Side-chain swaps in a minibinder against a Chloroflexota kinase

A tryptophan, followed along its helix by a phenylalanine, a threonine and a valine, marks the site studied here. The target is a serine/threonine protein kinase from Chloroflexota, possibly just one domain of it. All structures and binding outcomes here are computed, not measured.

Target sequence: MLEICPGCGVALPAVDGGSHRYIGASPSCWAIFTALVNAGEPPLAFAPLNQLITDAYAAQHPGTPSDQAIQSVAVHTLTLYAILVRGVDPERALWVRQRALRGTRRGRFFWLTPPSFNSTRTIADIVRQSTPEARTTEAQHYITDVWQRWSLLHQQTIADWHEAFVIA

Starting minibinder, 74 residues: MSLFELLGLTPEEAVEAAAAQFFPEDPEDVDDDPQSVEFLKGYLKGQIDYALKNEELDEEFRKELKELREKLDQ

In silico complex, binder last:
């Protein structure tokens, strides 16, 4: 029996398992994401790429509004913006996330209506590749695809957040 | 995260350190989400297993990684 992931729309054989508290993925989608990151395969399962894949995955699975989901979407899309648009070195992505979340910035992020991910790559497209090199290339495309969907309606807001909370 | 940062950490401390890398928005509440805990433990075990393939690894570091690896299975 197939189940449809509410975040990315991927259809996968249903599995027994729980759902993440705020990352809005089906159990089967979460399981393949977990397996991908946990495989220990360089460079994909290592910093900075594993963190960027996670940024993109969280952004593709925004769930429904809650304090954690709002912060998750905000910090992960902001990081994708910093790297893909502003040219921040991926090795410095942790610094971007830390700056965005520092101090008394609680409550400054707000919910953005998630984009459609129809026809966008999913984590399954990475897993299907037959070699480590192909998986790495596909992961880079996946990251770009997810950002491009968020950028269509929300790039200015995310850019304003970057200016206000990362730069300032 | 450098594997050297894992030296001397309990399994719980190692999971918290890993959580800060992947889910910085919720690092102190990761224990309330079994899906996050399973993900982070699996990540750590994969990193350790990869590092242990290096035959030139410092022997004391290898011993500490093996100990943490066993504790993560508990």
């Amino acid at each position: 029996m197939l189940e449809i992931c509410p975040g990315c729309g991927v259809a996968l054989p249903a599995v027994d398992g729980g759902s993440h508290r705020y990352i809005g993925a089906s159990p089967s989608c979460w399981a393949i994401f977990t397996a991908l990151v946990n495989a220990g395969e360089p460079p994909l399962a290592f910093a900075p790429l594993n963190q960027l894949i996670t940024d993109a995955y969280a952004a593709q699975h925004p769930g429904t509004p809650s304090d954690q989901a709002i912060q998750s979407v905000a910090v992960h899309t902001l990081t994708l913006y910093a790297i893909l648009v502003r040219g921040v070195d991926p090795e410095r992505a942790l610094w971007v996330r830390q700056r965005a979340l520092r101090g008394t910035r609680r409550g400054r992020f707000f919910w953005l209506t998630p984009p459609s991910f129809n026809s966008t790559r999913t984590i399954a497209d990475i897993v299907r590749q037959s070699t480590p090199e192909a998986r790495t290339t596909e992961a880079q495309h996946y990251i770009t695809d997810v950002w491009q969907r968020w950028s269509l309606l929300h790039q200015q807001t995310i850019a304003d957040w970057h200016e206000a909370f990362v730069i300032a | 995260m450098s594997l050297f940062e894992l030296l001397g950490l309990t399994p719980e401390e190692a999971v918290e350190a890993a959580a800060a890398q992947f889910f910085p928005e919720d690092p102190e509440d990761v224990d309330d989400d079994p899906q996050s805990v399973e993900f982070l433990k699996g990540y750590l075990k994969g990193q350790i297993d990869y590092a242990l393939k290096n035959e030139e690894l410092d022997e004391e570091f290898r011993k500490e990684l093996k100990e943490l690896r066993e504790k993560l299975d508990q």

The binder meets the target with two helices and the loop between them. Each step makes one swap in the binder and is compared with the parent sequence, the best design up to that point.

The first step is F22L, in helix 1, where the phenylalanine rests against target V37, N50 and T54. The swap is predicted to weaken binding. Leucine touches target Q51 and T54 but not V37 or N50, and binder Q21 loses its hydrogen bond to Q51. The smaller side chain probably cannot span the surface that the ring covers.

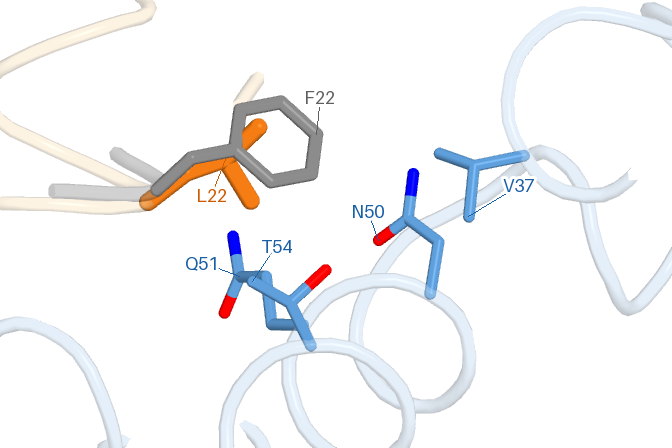
F22L beside target V37, N50, Q51 and T54, with the old side chain gray, the new one orange and target residues blue. In every panel, a dashed line is a polar contact in that particular model; the text follows the consensus of the predictions, so the two can differ.

F22Q puts an amide in place of the same ring. This polar swap in the binder greatly weakens predicted binding. Glutamine hydrogen-bonds to target T54, but the ring's packing is gone, and the new bond appears to be poor compensation. F22 stays.

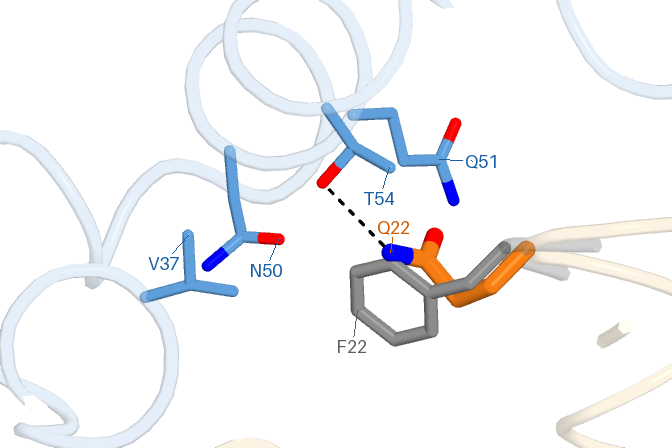
F22Q with target V37, N50, Q51 and T54.

Y50F removes the hydroxyl from a helix 2 tyrosine that lies against target P42 and F46. Given this swap, the model expects essentially unaltered binding. Phenylalanine keeps the same partners, suggesting that the ring makes the contact and the hydroxyl adds little. The parent sequence retains Y50.

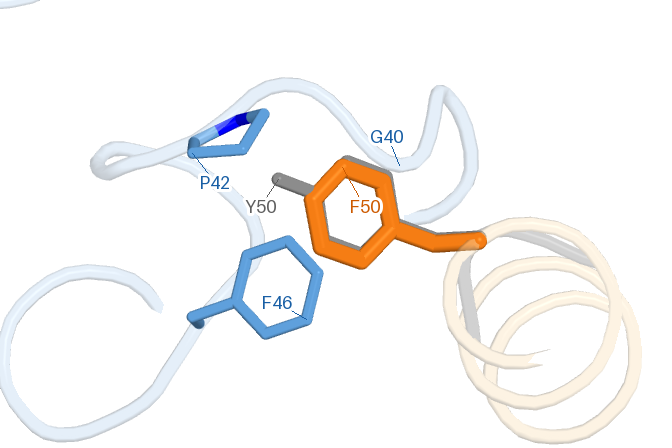
Y50F with target G40, P42 and F46.

G46S adds a small side chain in helix 2, where glycine only grazes target N38 and G40. The swap is predicted to strengthen binding. Serine packs against N38 and hydrogen-bonds to its backbone, apparently using a small unfilled space, and may also steady the helix. S46 enters the parent sequence.

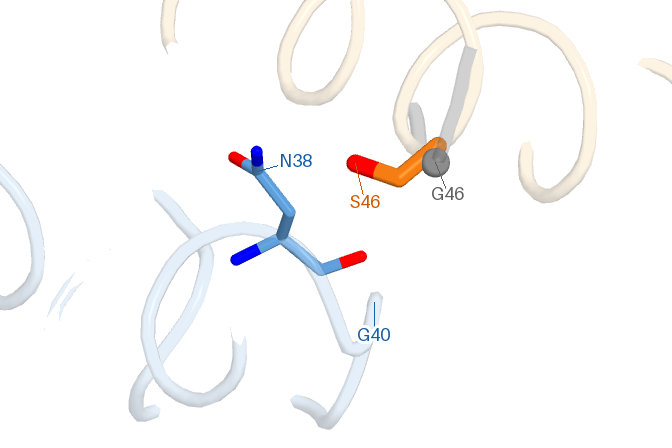
G46S with target N38 and G40.

F22N returns to the helix 1 phenylalanine, which in the current parent sequence contacts target V37, N50, Q51 and T54. With this short amide in the binder, predicted binding is much weaker. The variant cannot be placed on the target with confidence. Together with leucine and glutamine, the result suggests that the position needs a large nonpolar surface, and F22 remains.

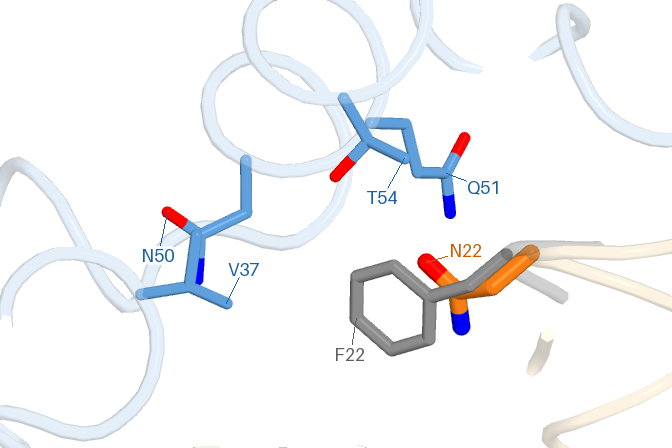
F22N with target V37, N50, Q51 and T54.

Q35E puts a negative charge on a helix 2 residue that touches target G18, H20 and W30. Given Q35E, the model expects diminished binding. Glutamate hydrogen-bonds to the backbone of G18 and packs against G18 and S19, but leaves H20 and W30. A neutral amide may sit more easily beside the tryptophan ring than a carboxylate does, and Q35 is kept.

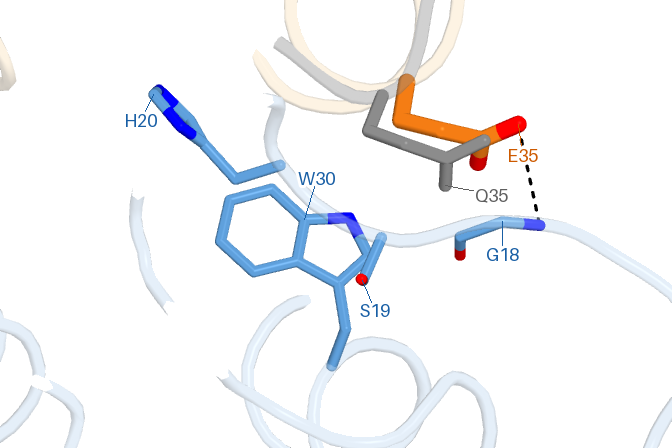
Q35E with target G18, S19, H20 and W30.

F39A cuts a helix 2 phenylalanine down to a methyl group. The ring lies on target W30, F33, T34 and V37, and the residue also makes a backbone hydrogen bond with target N38. The swap is predicted to weaken binding sharply. No reliable bound arrangement emerges, probably because alanine leaves this largely hydrophobic patch unfilled. The parent sequence is unchanged.

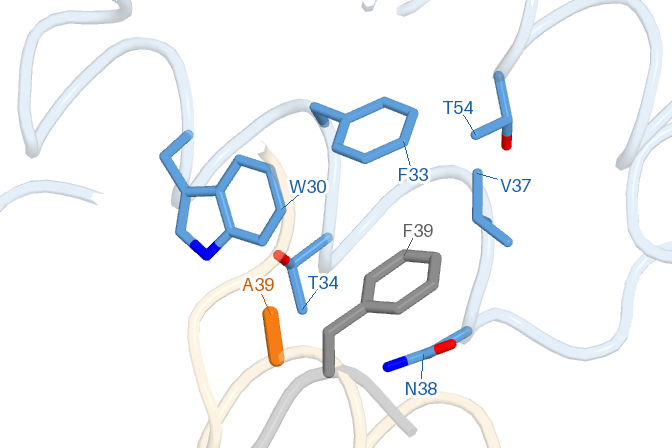
F39A, laid onto the pose of the earlier design, with target W30, F33, T34, V37, N38 and T54.

D29I replaces a loop aspartate whose contact is a backbone hydrogen bond with target R21. This nonpolar swap in the binder strengthens predicted binding. Isoleucine packs against target H20 and Y22, while binder D32 comes to rest on R21 and binder E25 on target L101. Covering the aromatic rings plausibly outweighs the loss of the old bond and of another between binder D33 and H20. I29 is carried forward.

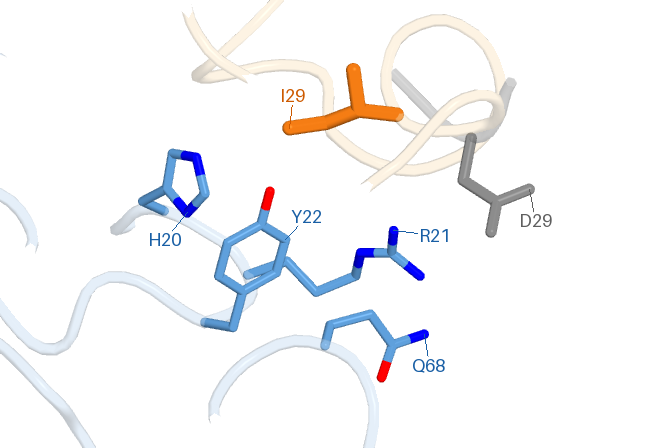
D29I with target H20, R21, Y22 and Q68.

G42K introduces a long, positively charged side chain at a helix 2 glycine that just brushes target N38. Given G42K, the model expects greatly diminished binding. Lysine makes no more of N38 than glycine does, and the binder loop loses contacts, E25 with target L101 and R106, and I29 with target Y22. Added bulk may shift the binder on the site, so G42 stays.

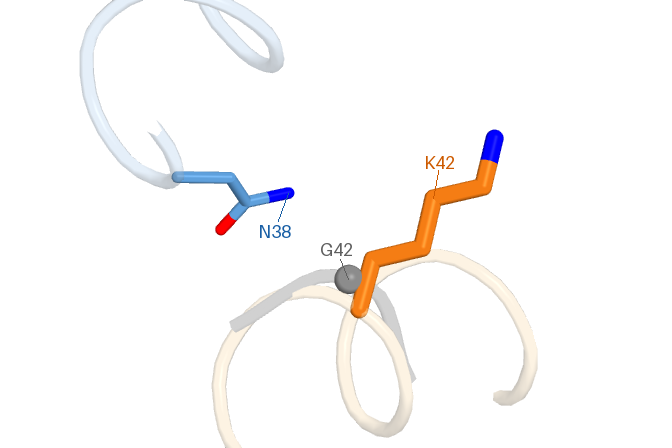
G42K with target N38.

F39Y adds a hydroxyl to the ring that sits on target W30, F33, T34 and V37. The swap is predicted to weaken binding severely. The model finds no convincing placement for the variant, and it is not kept. The patch may have neither room nor a hydrogen-bonding partner for the hydroxyl.

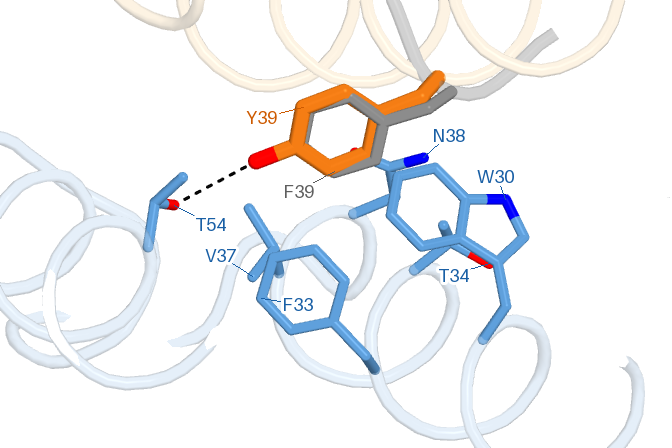
F39Y with target W30, F33, T34, V37, N38 and T54.

F39L exchanges that same ring for a branched aliphatic side chain. With leucine in the binder, predicted binding is stronger. It keeps the packing on target W30, F33, T34 and V37, and binder Y43 now reaches V37, although the backbone bond with target N38 and the contact of binder E25 with target L101 lapse. Set beside alanine and tyrosine, this suggests a snug nonpolar space best filled by a medium-sized side chain. L39 joins the parent sequence.

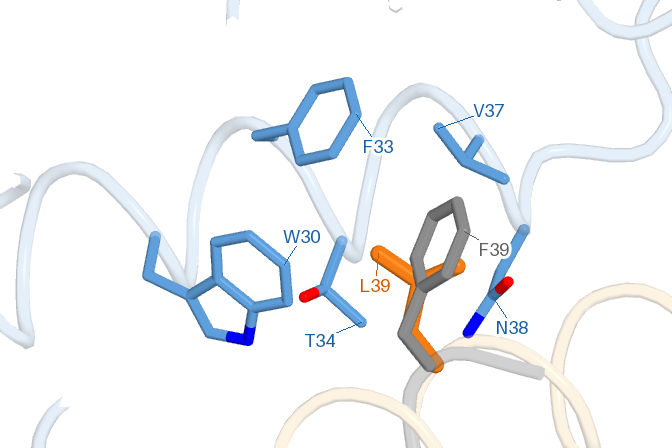
F39L with target W30, F33, T34, V37 and N38.

Q47L replaces a helix 2 glutamine that hydrogen-bonds to the backbone of target A45 and leans on target F46. Given Q47L, the model expects diminished binding. Leucine still touches F46 but has no side-chain group to form the hydrogen bond, which is the likely cost. Q47 is retained.

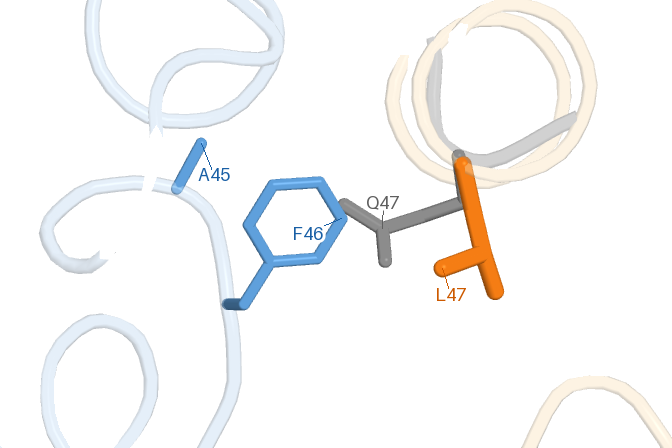
Q47L with target A45 and F46.

P27M changes a loop proline that lies against target R106. The swap is predicted to weaken binding substantially. The bound position becomes uncertain, leaving no contacts to interpret. Proline restricts the backbone and may hold the loop in the shape that fits the target. P27 stays.

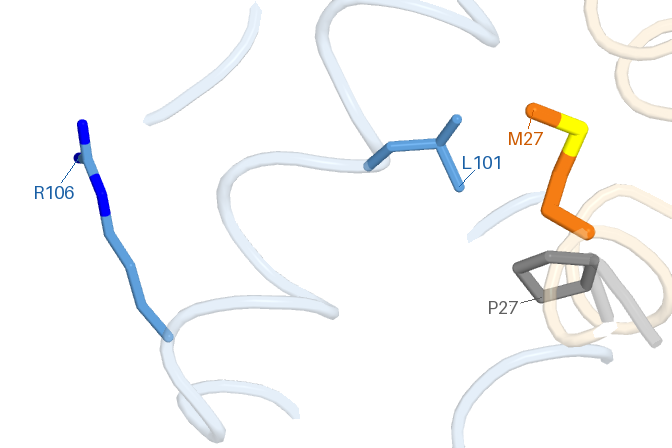
P27M with target L101 and R106.

G42N places a short, neutral amide at the glycine bordering target N38. This swap in the binder makes predicted binding much weaker. Asparagine does pack against N38, but binder D33 loses its contact with target H20 and its bond to the backbone of target R21, and binder Q35 leaves target W30. Since lysine also disturbs distant contacts, size seems a likelier problem than charge. The glycine is kept.

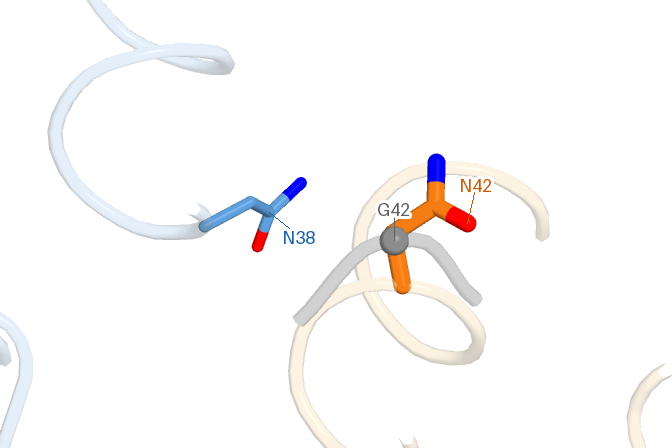
G42N with target N38.

A20M lengthens a helix 1 alanine that is only in marginal contact with target L94. Given A20M, the model expects about the same binding. Methionine also scarcely reaches L94, so the position appears peripheral. The parent sequence keeps A20.

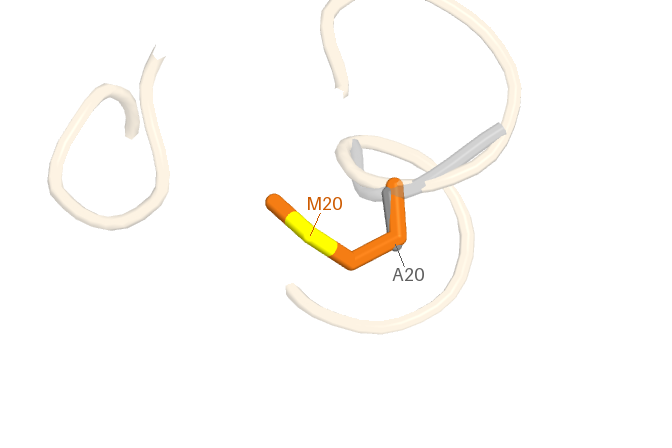
A20M, with no target residue near enough to be drawn.

The best design overall carries G46S, D29I and F39L. It is predicted to bind far better than the starting design, and its interface is modelled with confidence.

Final sequence: MSLFELLGLTPEEAVEAAAAQFFPEDPEIVDDDPQSVELLKGYLKSQIDYALKNEELDEEFRKELKELREKLDQ

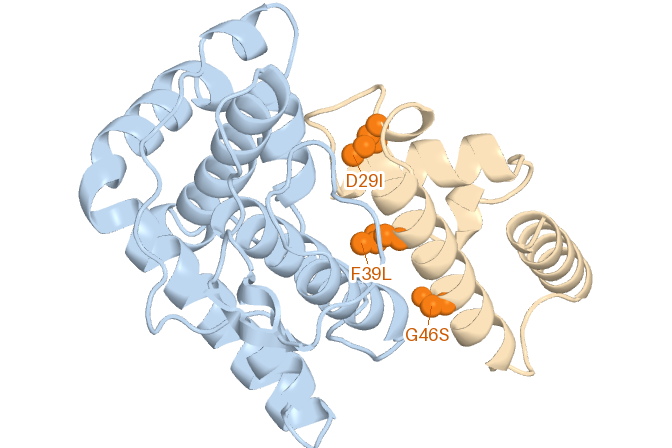
The final complex, with the target pale blue, the binder pale orange and side chains that differ from the start shown as orange spheres.

The predictions favor nonpolar side chains matched in size to the surfaces they cover. Binder position 22 needs the large ring of phenylalanine over target V37, N50 and T54. Position 39 does best with leucine on target W30, F33, T34 and V37, and position 29 prefers isoleucine to aspartate beside target Y22. At position 50, tyrosine and phenylalanine serve about equally against target P42 and F46.

Around these, the predictions favor a neutral glutamine at binder position 35 beside target W30, and another at 47 to bond with the backbone of target A45. Position 46 suits serine, which in the final model still packs against target N38 but no longer shows its hydrogen bond. The binder loop also supplies polar contacts that no swap tests directly: E25 hydrogen-bonds to target Y22 and H76, and D26 and D32 form salt bridges with target R21.

The changes to avoid, as modelled, are smaller or polar side chains at binder position 22, alanine or tyrosine at 39, a negative charge at 35 and loss of the amide at 47. Glycine at 42 and proline at 27 are best left in place, probably because they let the binder sit close and keep its loop in shape.